# Nanobody replacements at the surface of a leucine-rich repeat protein

The starting design was a 115-residue nanobody (VHH) that had no well-defined predicted position on its target, a leucine-rich repeat protein from Bacteroides thetaiotaomicron. All structures and binding outcomes described here were computed, and none was measured.

Target sequence: ANNNRIDSSPFQNCINLKSIVLPPNIFNIALRFLANTKISKILIPKSVGLCDVATFKNCVNLTSIVFEDGGDVPLYVGGDLWLENTQVTILVLPFKTYRIRGYWRRGSNLNTLYVKSTIPPILEHGWGDNPDTCDLYVPIGCKEVYASATNWGSFRTITEYDFDLNPNNVH

Starting nanobody sequence: EVQLVESGGGLVQAGESLRLSCAASGSISSIGVMGWYRQPPGKQREGVAAINYRGYTLYAESVKGRFAISKANAKNTVYLQMNSLRPEDTAVYYCKVLTRFHRYWGQGTQVTVSS

Folding the sequences together gives this model.
Amino acid sequence: ANNNRIDSSPFQNCINLKSIVLPPNIFNIALRFLANTKISKILIPKSVGLCDVATFKNCVNLTSIVFEDGGDVPLYVGGDLWLENTQVTILVLPFKTYRIRGYWRRGSNLNTLYVKSTIPPILEHGWGDNPDTCDLYVPIGCKEVYASATNWGSFRTITEYDFDLNPNNVH
Amino acid sequence: EVQLVESGGGLVQAGESLRLSCAASGSISSIGVMGWYRQPPGKQREGVAAINYRGYTLYAESVKGRFAISKANAKNTVYLQMNSLRPEDTAVYYCKVLTRFHRYWGQGTQVTVSS
């Protein structure tokens, strides 16, 4: 997006940055946007269509990434080192998730993934690490489509979860 | 813009059958899951049956063997055949359609099963 004006994120290596509120109309979260910061949590607005490579690399205090549901812009997330060396163990991807890029889990502590999409997003690579270390939760009615979708069948378990009857996420 | 039109509810005797239908009108695409929920009197809404875009079905344990979900893809319509009805099946039944980007609910249709 606006990366054409700037080669690097303005907040990359802001080692004292502990919190940020993103604008509600932001479209792209650029390469390494918050890398090496001390943020503990972040809300990704529903306007976001891309959360790019290494966005959260080395955010050693980061435990919570919350994606706002809604909006009609397809969401692309992941890329190499996206969650490297974070404390995020549980991630909930929103309804509009379309593509999960690269080796997005490599170097992360992620062991639980909830995906709200009823049509499996394109998962470019099924693992950056051993896939049997992460449990997958998918919408009611979607277990079989996820189990047979490219790269999705390698998760340790695939369990159906009713996101509509349990609207509070597991965060 | 998208409307779910439910039909087929009513009052029946225990042991009888009903067939619910729910048609999605308007411009709709990328349907992932269609299904039925119900809310019994004084209880929380619960899932009944679902069918995904590949035709796989799922049922609540309480309705397995008695209810059958099906769909007509060309009409964006989902059906619930409810056989061997029991008084505990009495509820408002809601149609739900989940697309790639949106969730839609019907307004509900009452099913009452008298003993």
């Amino acid at each position: 997006a606006n990366n054409n004006r700037i080669d690097s994120s303005p907040f990359q290596n802001c080692i004292n940055l502990k919190s940020i509120v993103l604008p509600p109309n932001i479209f792209n979260i650029a390469l390494r946007f918050l890398a090496n910061t001390k943020i503990s949590k972040i809300l990704i607005p529903k306007s976001v269509g891309l959360c790019d490579v290494a966005t959260f690399k080395n955010c050693v205090n980061l435990t919570s990434i919350v994606f706002e549901d809604g909006g009609d812009v397809p969401l692309y997330v992941g890329g190499d080192l996206w969650l490297e060396n974070t404390q995020v163990t549980i991630l909930v991807l929103p309804f509009k998730t379309y593509r999960i890029r690269g080796y997005w889990r490599r170097g992360s502590n992620l062991n639980t993934l909830y995906v709200k999409s009823t049509i499996p997003p394109i998962l470019e690579h099924g693992w950056g690490d051993n896939p049997d270390t992460c449990d997958l939760y998918v919408p009611i009615g979607c277990k079989e489509v996820y189990a047979s979708a490219t790269n999705w069948g390698s998760f340790r378990t695939i369990t159906e979860y009713d996101f509509d009857l349990n609207p509070n996420n597991v965060h | 813009e998208v409307q779910l039109v439910e039909s087929g509810g009513g009052l029946v005797q225990a042991g009888e059958s009903l067939r619910l239908s729910c048609a999605a009108s308007g411009s709709i695409s990328s349907i992932g899951v269609m299904g039925w929920y119900r809310q019994p009197p004084g209880k929380q809404r619960e899932g009944v049956a679902a069918i995904n875009y590949r035709g796989y079905t799922l049922y609540a344990e309480s309705v397995k063997g008695r209810f059958a979900i099906s769909k007509a893809n060309a009409k964006n319509t989902v059906y619930l055949q409810m056989n061997s009805l029991r008084p505990e099946d009495t509820a408002v039944y809601y149609c739900k359609v989940l697309t790639r980007f949106h969730r839609y609910w019907g307004q509900g249709t009452q099913v009452t099963v008298s003993s």

Each candidate was compared with the reference, the best design up to that point. Replacements were all in the nanobody, which is numbered sequentially rather than by an antibody scheme.

## L58H

L58H, in CDR2, was expected to enhance affinity and became the reference. With leucine there had been no reliable pose, whereas histidine lay against target I140 and hydrogen-bonded to target E160. Its ring probably suited this spot by offering both a packing surface and a polar group for the acid.

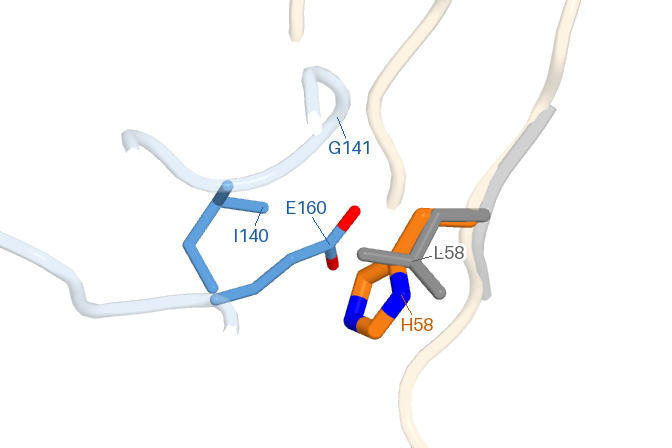
L58H near target I140, G141 and E160, with the old side chain in gray, the new one in orange and target residues in blue. Each close-up shows one of several predicted models, with close polar atoms joined by dashes; the text goes by what most predictions agree on, which may be fewer bonds.

## F101Q

Computed binding went down sharply with F101Q in CDR3, and the replacement was dropped. Phenylalanine had rested on target P74 and K96, but with glutamine the nanobody had no dependable placement. A proline ring and a lysine's hydrocarbon stem plausibly favor an aromatic partner over a flexible amide.

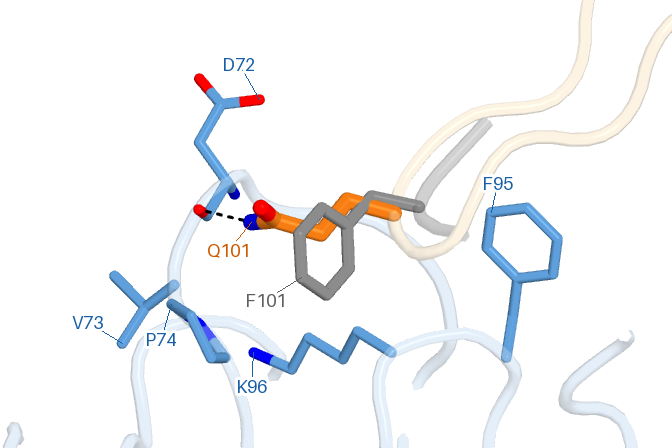
F101Q beside target D72, V73, P74, F95 and K96.

## S30F

The CDR1 replacement S30F was expected to reduce affinity and was not kept. Serine had only grazed target I119, and phenylalanine left the pose uncertain. The large ring may have lacked room, despite the hydrophobic neighbor.

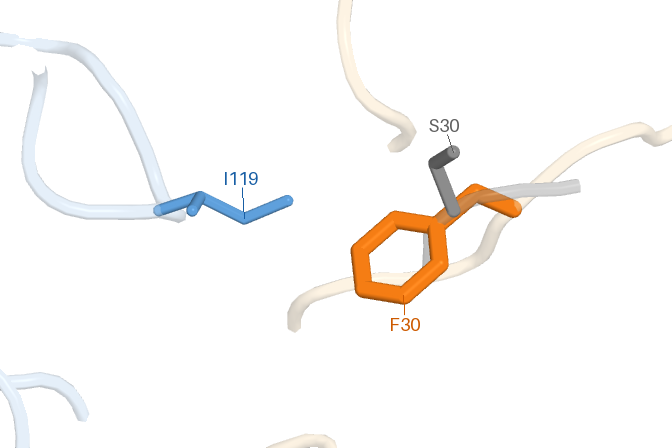
S30F next to target I119.

## N52S

With N52S in CDR2, computed binding went up greatly, making this candidate the reference. Asparagine had hydrogen-bonded to the backbone of target G141, while serine made only light contact with target G141 and V145. Nearby, nanobody R54 gained a hydrogen bond to target S148. The smaller residue may have let the loop settle better against the helix bearing V145 and S148.

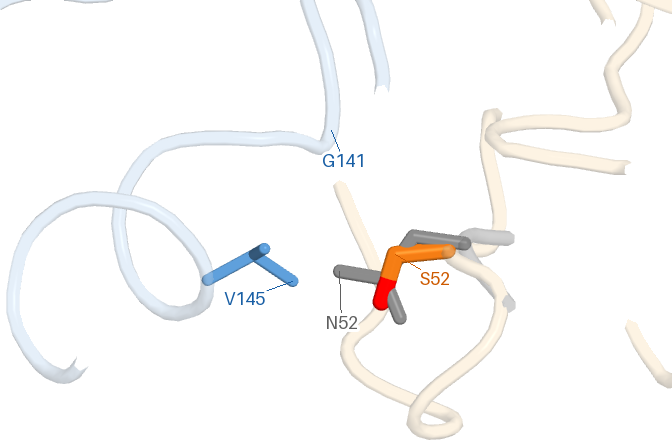
N52S with target G141 and V145.

## L98D

L98D, in CDR3, left computed binding essentially unchanged and was not adopted here. Aspartate lay against target F95 and T118 as leucine had, suggesting that a hydrophobic side chain was not required. Elsewhere, nanobody Y37 gained a hydrogen bond to target D164, nanobody F101 reached target Y98, and nanobody R103 was no longer close to the like charge of target K116. These shifts brought no net predicted benefit.

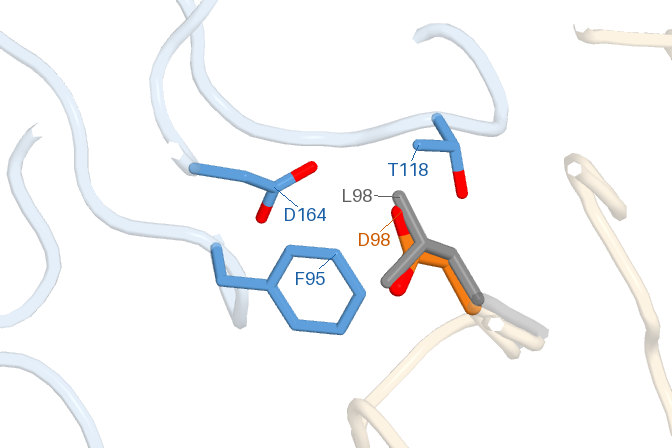
L98D among target F95, T118 and D164.

## V33A + S52Y + Y53S

V33A + S52Y + Y53S was expected to reduce affinity severely and was discarded. In the reference, V33 of CDR1 had leaned on target T118. In CDR2, S52 had brushed target G141 and V145, and Y53 had covered target I119 and V145. The candidate had no reliable pose. Lost packing at 33 or 53, or crowding at 52, could have been responsible, but this candidate could not separate them.

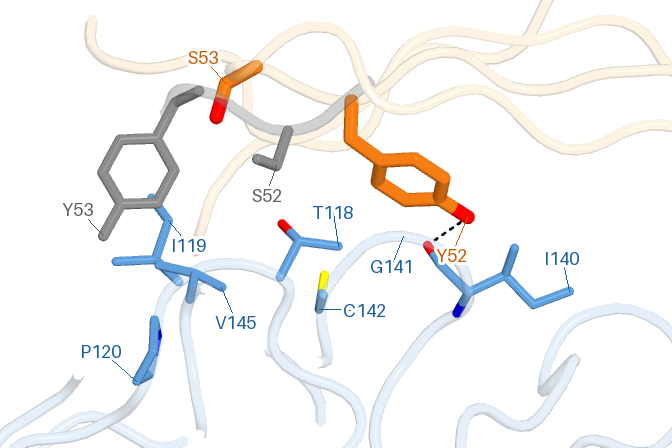
S52Y + Y53S facing target T118, I119, P120, I140, G141, C142 and V145.

## Y53I

Y53I alone sent computed binding far down, so tyrosine stayed. Its contacts with target I119 and V145 gave way to an uncertain pose. Hydrophobicity was apparently insufficient, perhaps because the shorter, branched isoleucine could not span these residues as a flat ring did.

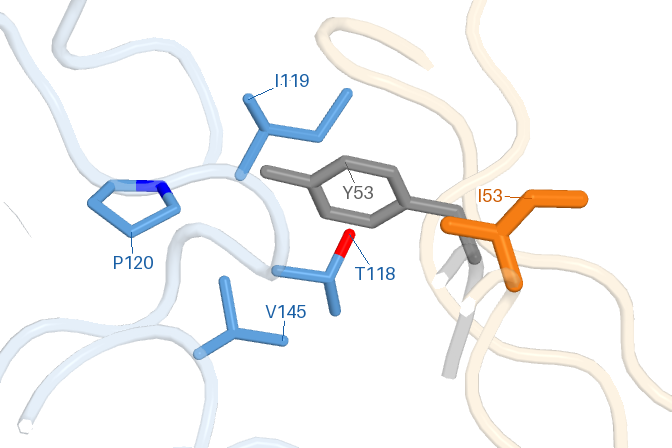
Y53I near target T118, I119, P120 and V145.

## S52P

A large drop in predicted affinity followed S52P, and the reference stood. Serine had sat lightly against target G141 and V145, while proline gave no settled placement. Although compact, proline restricts the backbone and lacks its amide hydrogen, which may have distorted CDR2.

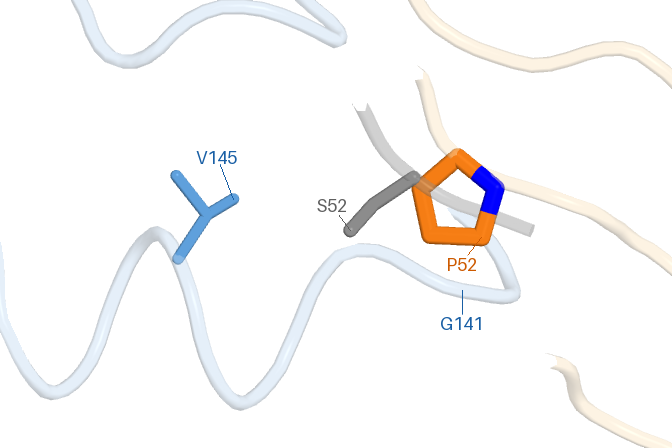
S52P beside target G141 and V145.

## H58K

H58K was expected to have little effect on affinity, and histidine was retained. Lysine kept the contact with target I140, lay along target E160 and formed a salt bridge with it in place of the hydrogen bond. Together with the leucine result, this suggested that the position benefited from packing plus a polar partner for E160, with no evident bonus for a full charge.

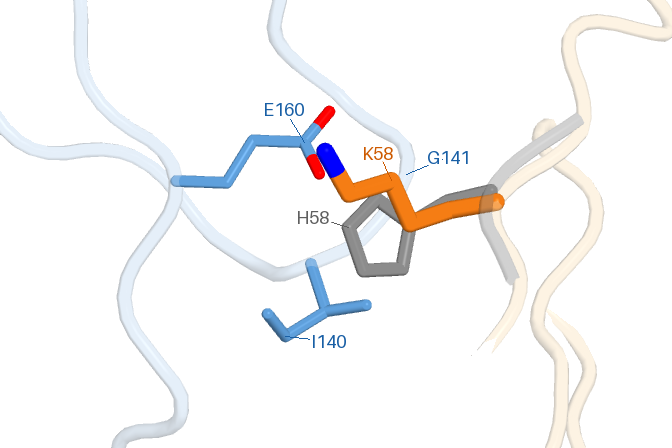
H58K with target I140, G141 and E160.

## Y53A

Computed binding went down steeply with Y53A, which was set aside. Alanine removed the ring that had covered target I119 and V145, and the pose became unreliable. As with isoleucine, the result pointed to a need for tyrosine's size and shape.

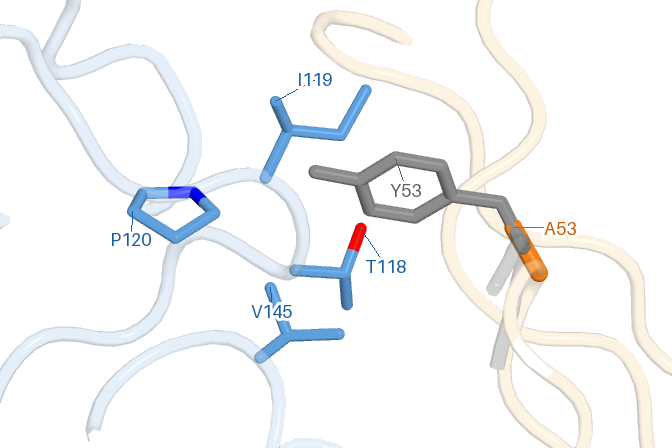
Y53A facing target T118, I119, P120 and V145.

## I28V + G55D + L98D

The combination I28V + G55D + L98D was expected to enhance affinity, and all three replacements entered the reference. Neither position 28 in CDR1 nor position 55 in CDR2 touched the target consistently, before or after. Nanobody D98 kept leucine's contacts with target F95 and T118 but came near the like charge of target D164. Nanobody H102 gained a hydrogen bond to target D72, while nanobody R103 lost both a salt bridge with target D69 and its proximity to target K116.

These mixed changes did not clearly explain the gain. L98D had been neutral alone, so the other replacements probably contributed, perhaps through loop shape, but neither was isolated.

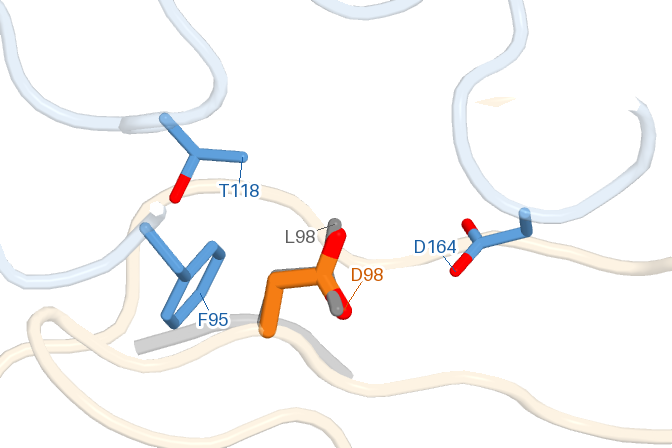
L98D, one replacement of the three, near target F95, T118 and D164.

## H102G

H102G, in CDR3, lowered computed binding and was not carried forward. Histidine's hydrogen bond to target D72 disappeared, and glycine made only marginal contact with target F95. Nanobody F101 gained contacts with target D72 and V73, while nanobody D98 lost its packing against F95. This rearrangement suggested that glycine had loosened the loop as well as removing a polar contact.

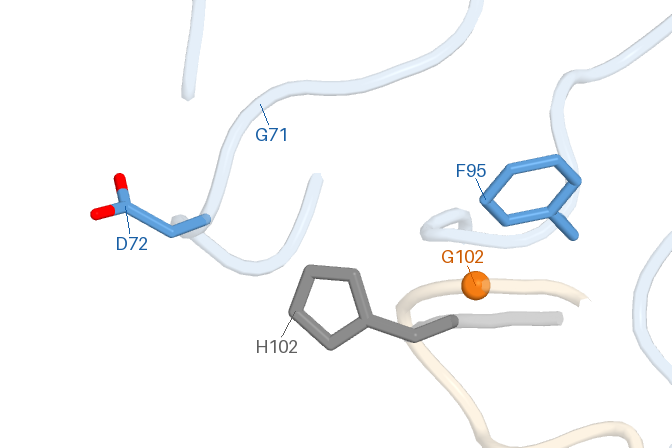
H102G among target G71, D72 and F95.

## T99K

Affinity was expected to fall with T99K in CDR3, so threonine remained. Both residues made only faint contact with target F95 and T118, leaving the decline unexplained by contacts. The β-branched threonine may have helped shape the loop.

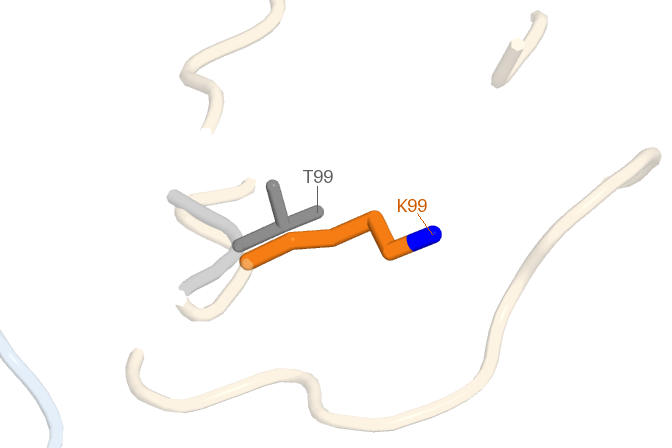
T99K, with no target residue close enough to be drawn.

## R103K

Computed binding went up with R103K in CDR3, and the candidate became the reference. Like arginine, lysine lay against target F95 and formed a salt bridge with target D164. The hydrogen bonds from nanobody R54 to target S148 and from nanobody H102 to target D72 were lost, so neither appeared indispensable. The contacts did not account for the improvement, although the slimmer lysine may have fitted more easily.

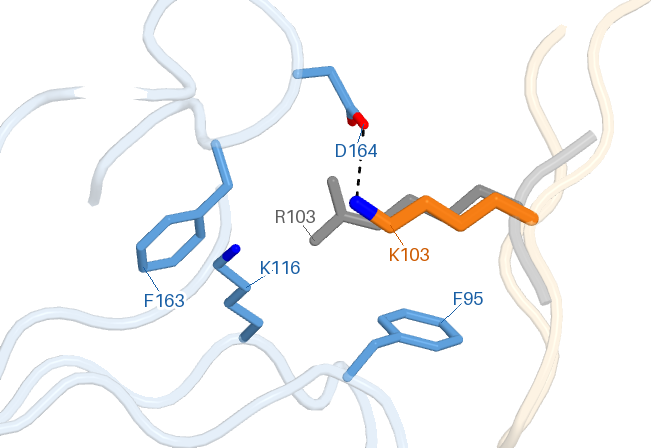
R103K beside target F95, K116, F163 and D164.

## D98N

D98N made no appreciable difference to computed binding, and aspartate was kept. Asparagine preserved the contacts with target F95 and T118 and replaced the like-charge approach to target D164 with a hydrogen bond. Backbone hydrogen bonds also appeared between nanobody positions 98 and 99 and target T118. The neutral outcome despite these additions suggested a tolerant position.

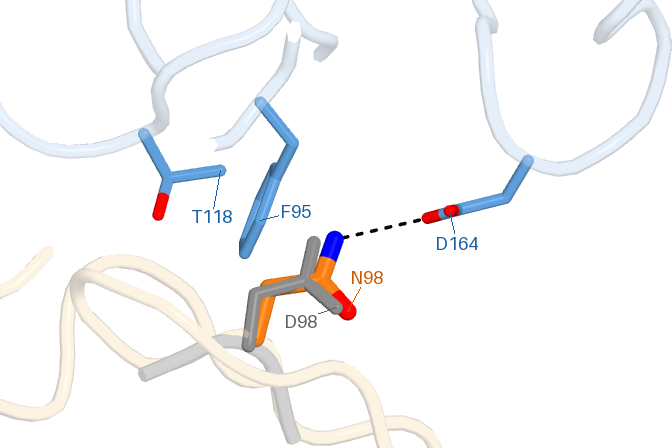
D98N with target F95, T118 and D164.

## The resulting design

The best design overall carried I28V + N52S + G55D + L58H + L98D + R103K. It had a well-defined modelled interface and was expected to bind far more strongly than the starting design.

Final nanobody sequence: EVQLVESGGGLVQAGESLRLSCAASGSVSSIGVMGWYRQPPGKQREGVAAISYRDYTHYAESVKGRFAISKANAKNTVYLQMNSLRPEDTAVYYCKVDTRFHKYWGQGTQVTVSS

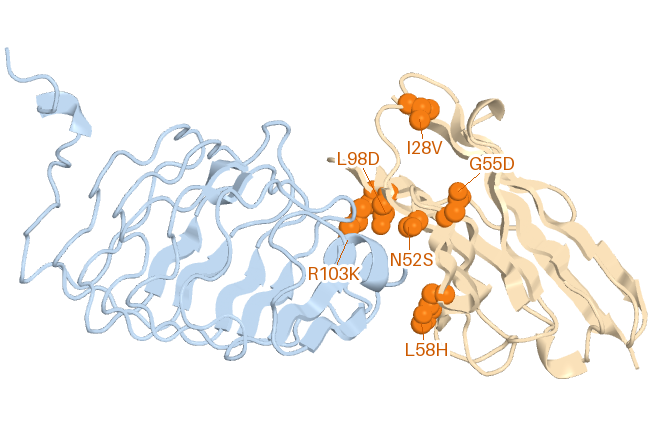
The whole final complex, with the target in pale blue, the nanobody in pale orange and side chains that differ from the start as orange spheres.

## What the predictions favored

The predictions favored aromatic side chains at two nanobody positions: Y53 on target I119, P120 and V145, and F101 on target P74, K96 and Y98. They also favored a small serine at 52, histidine or lysine at 58 to meet target I140 and E160, and lysine over arginine at 103, against target F95 and D164. Position 98 tolerated leucine, aspartate or asparagine.

Other modelled contacts were not tested individually. Nanobody V33 lay on target T118, A50 on target I140, R54 on target V145, Y56 on target E144 and V145, and R100 on target Y98 and I119. At the target's acidic D162 and D164, nanobody Y37 hydrogen-bonded to the former, while nanobody K96 formed a salt bridge with the latter and W105 rested against it.

The predictions argued against giving up the ring at nanobody position 53 or 101, and against phenylalanine at 30, proline at 52, lysine at 99 and glycine at 102. They favored preserving aromatic packing and, by inference, loop shape, since extra hydrogen bonds or salt bridges did not reliably raise computed binding.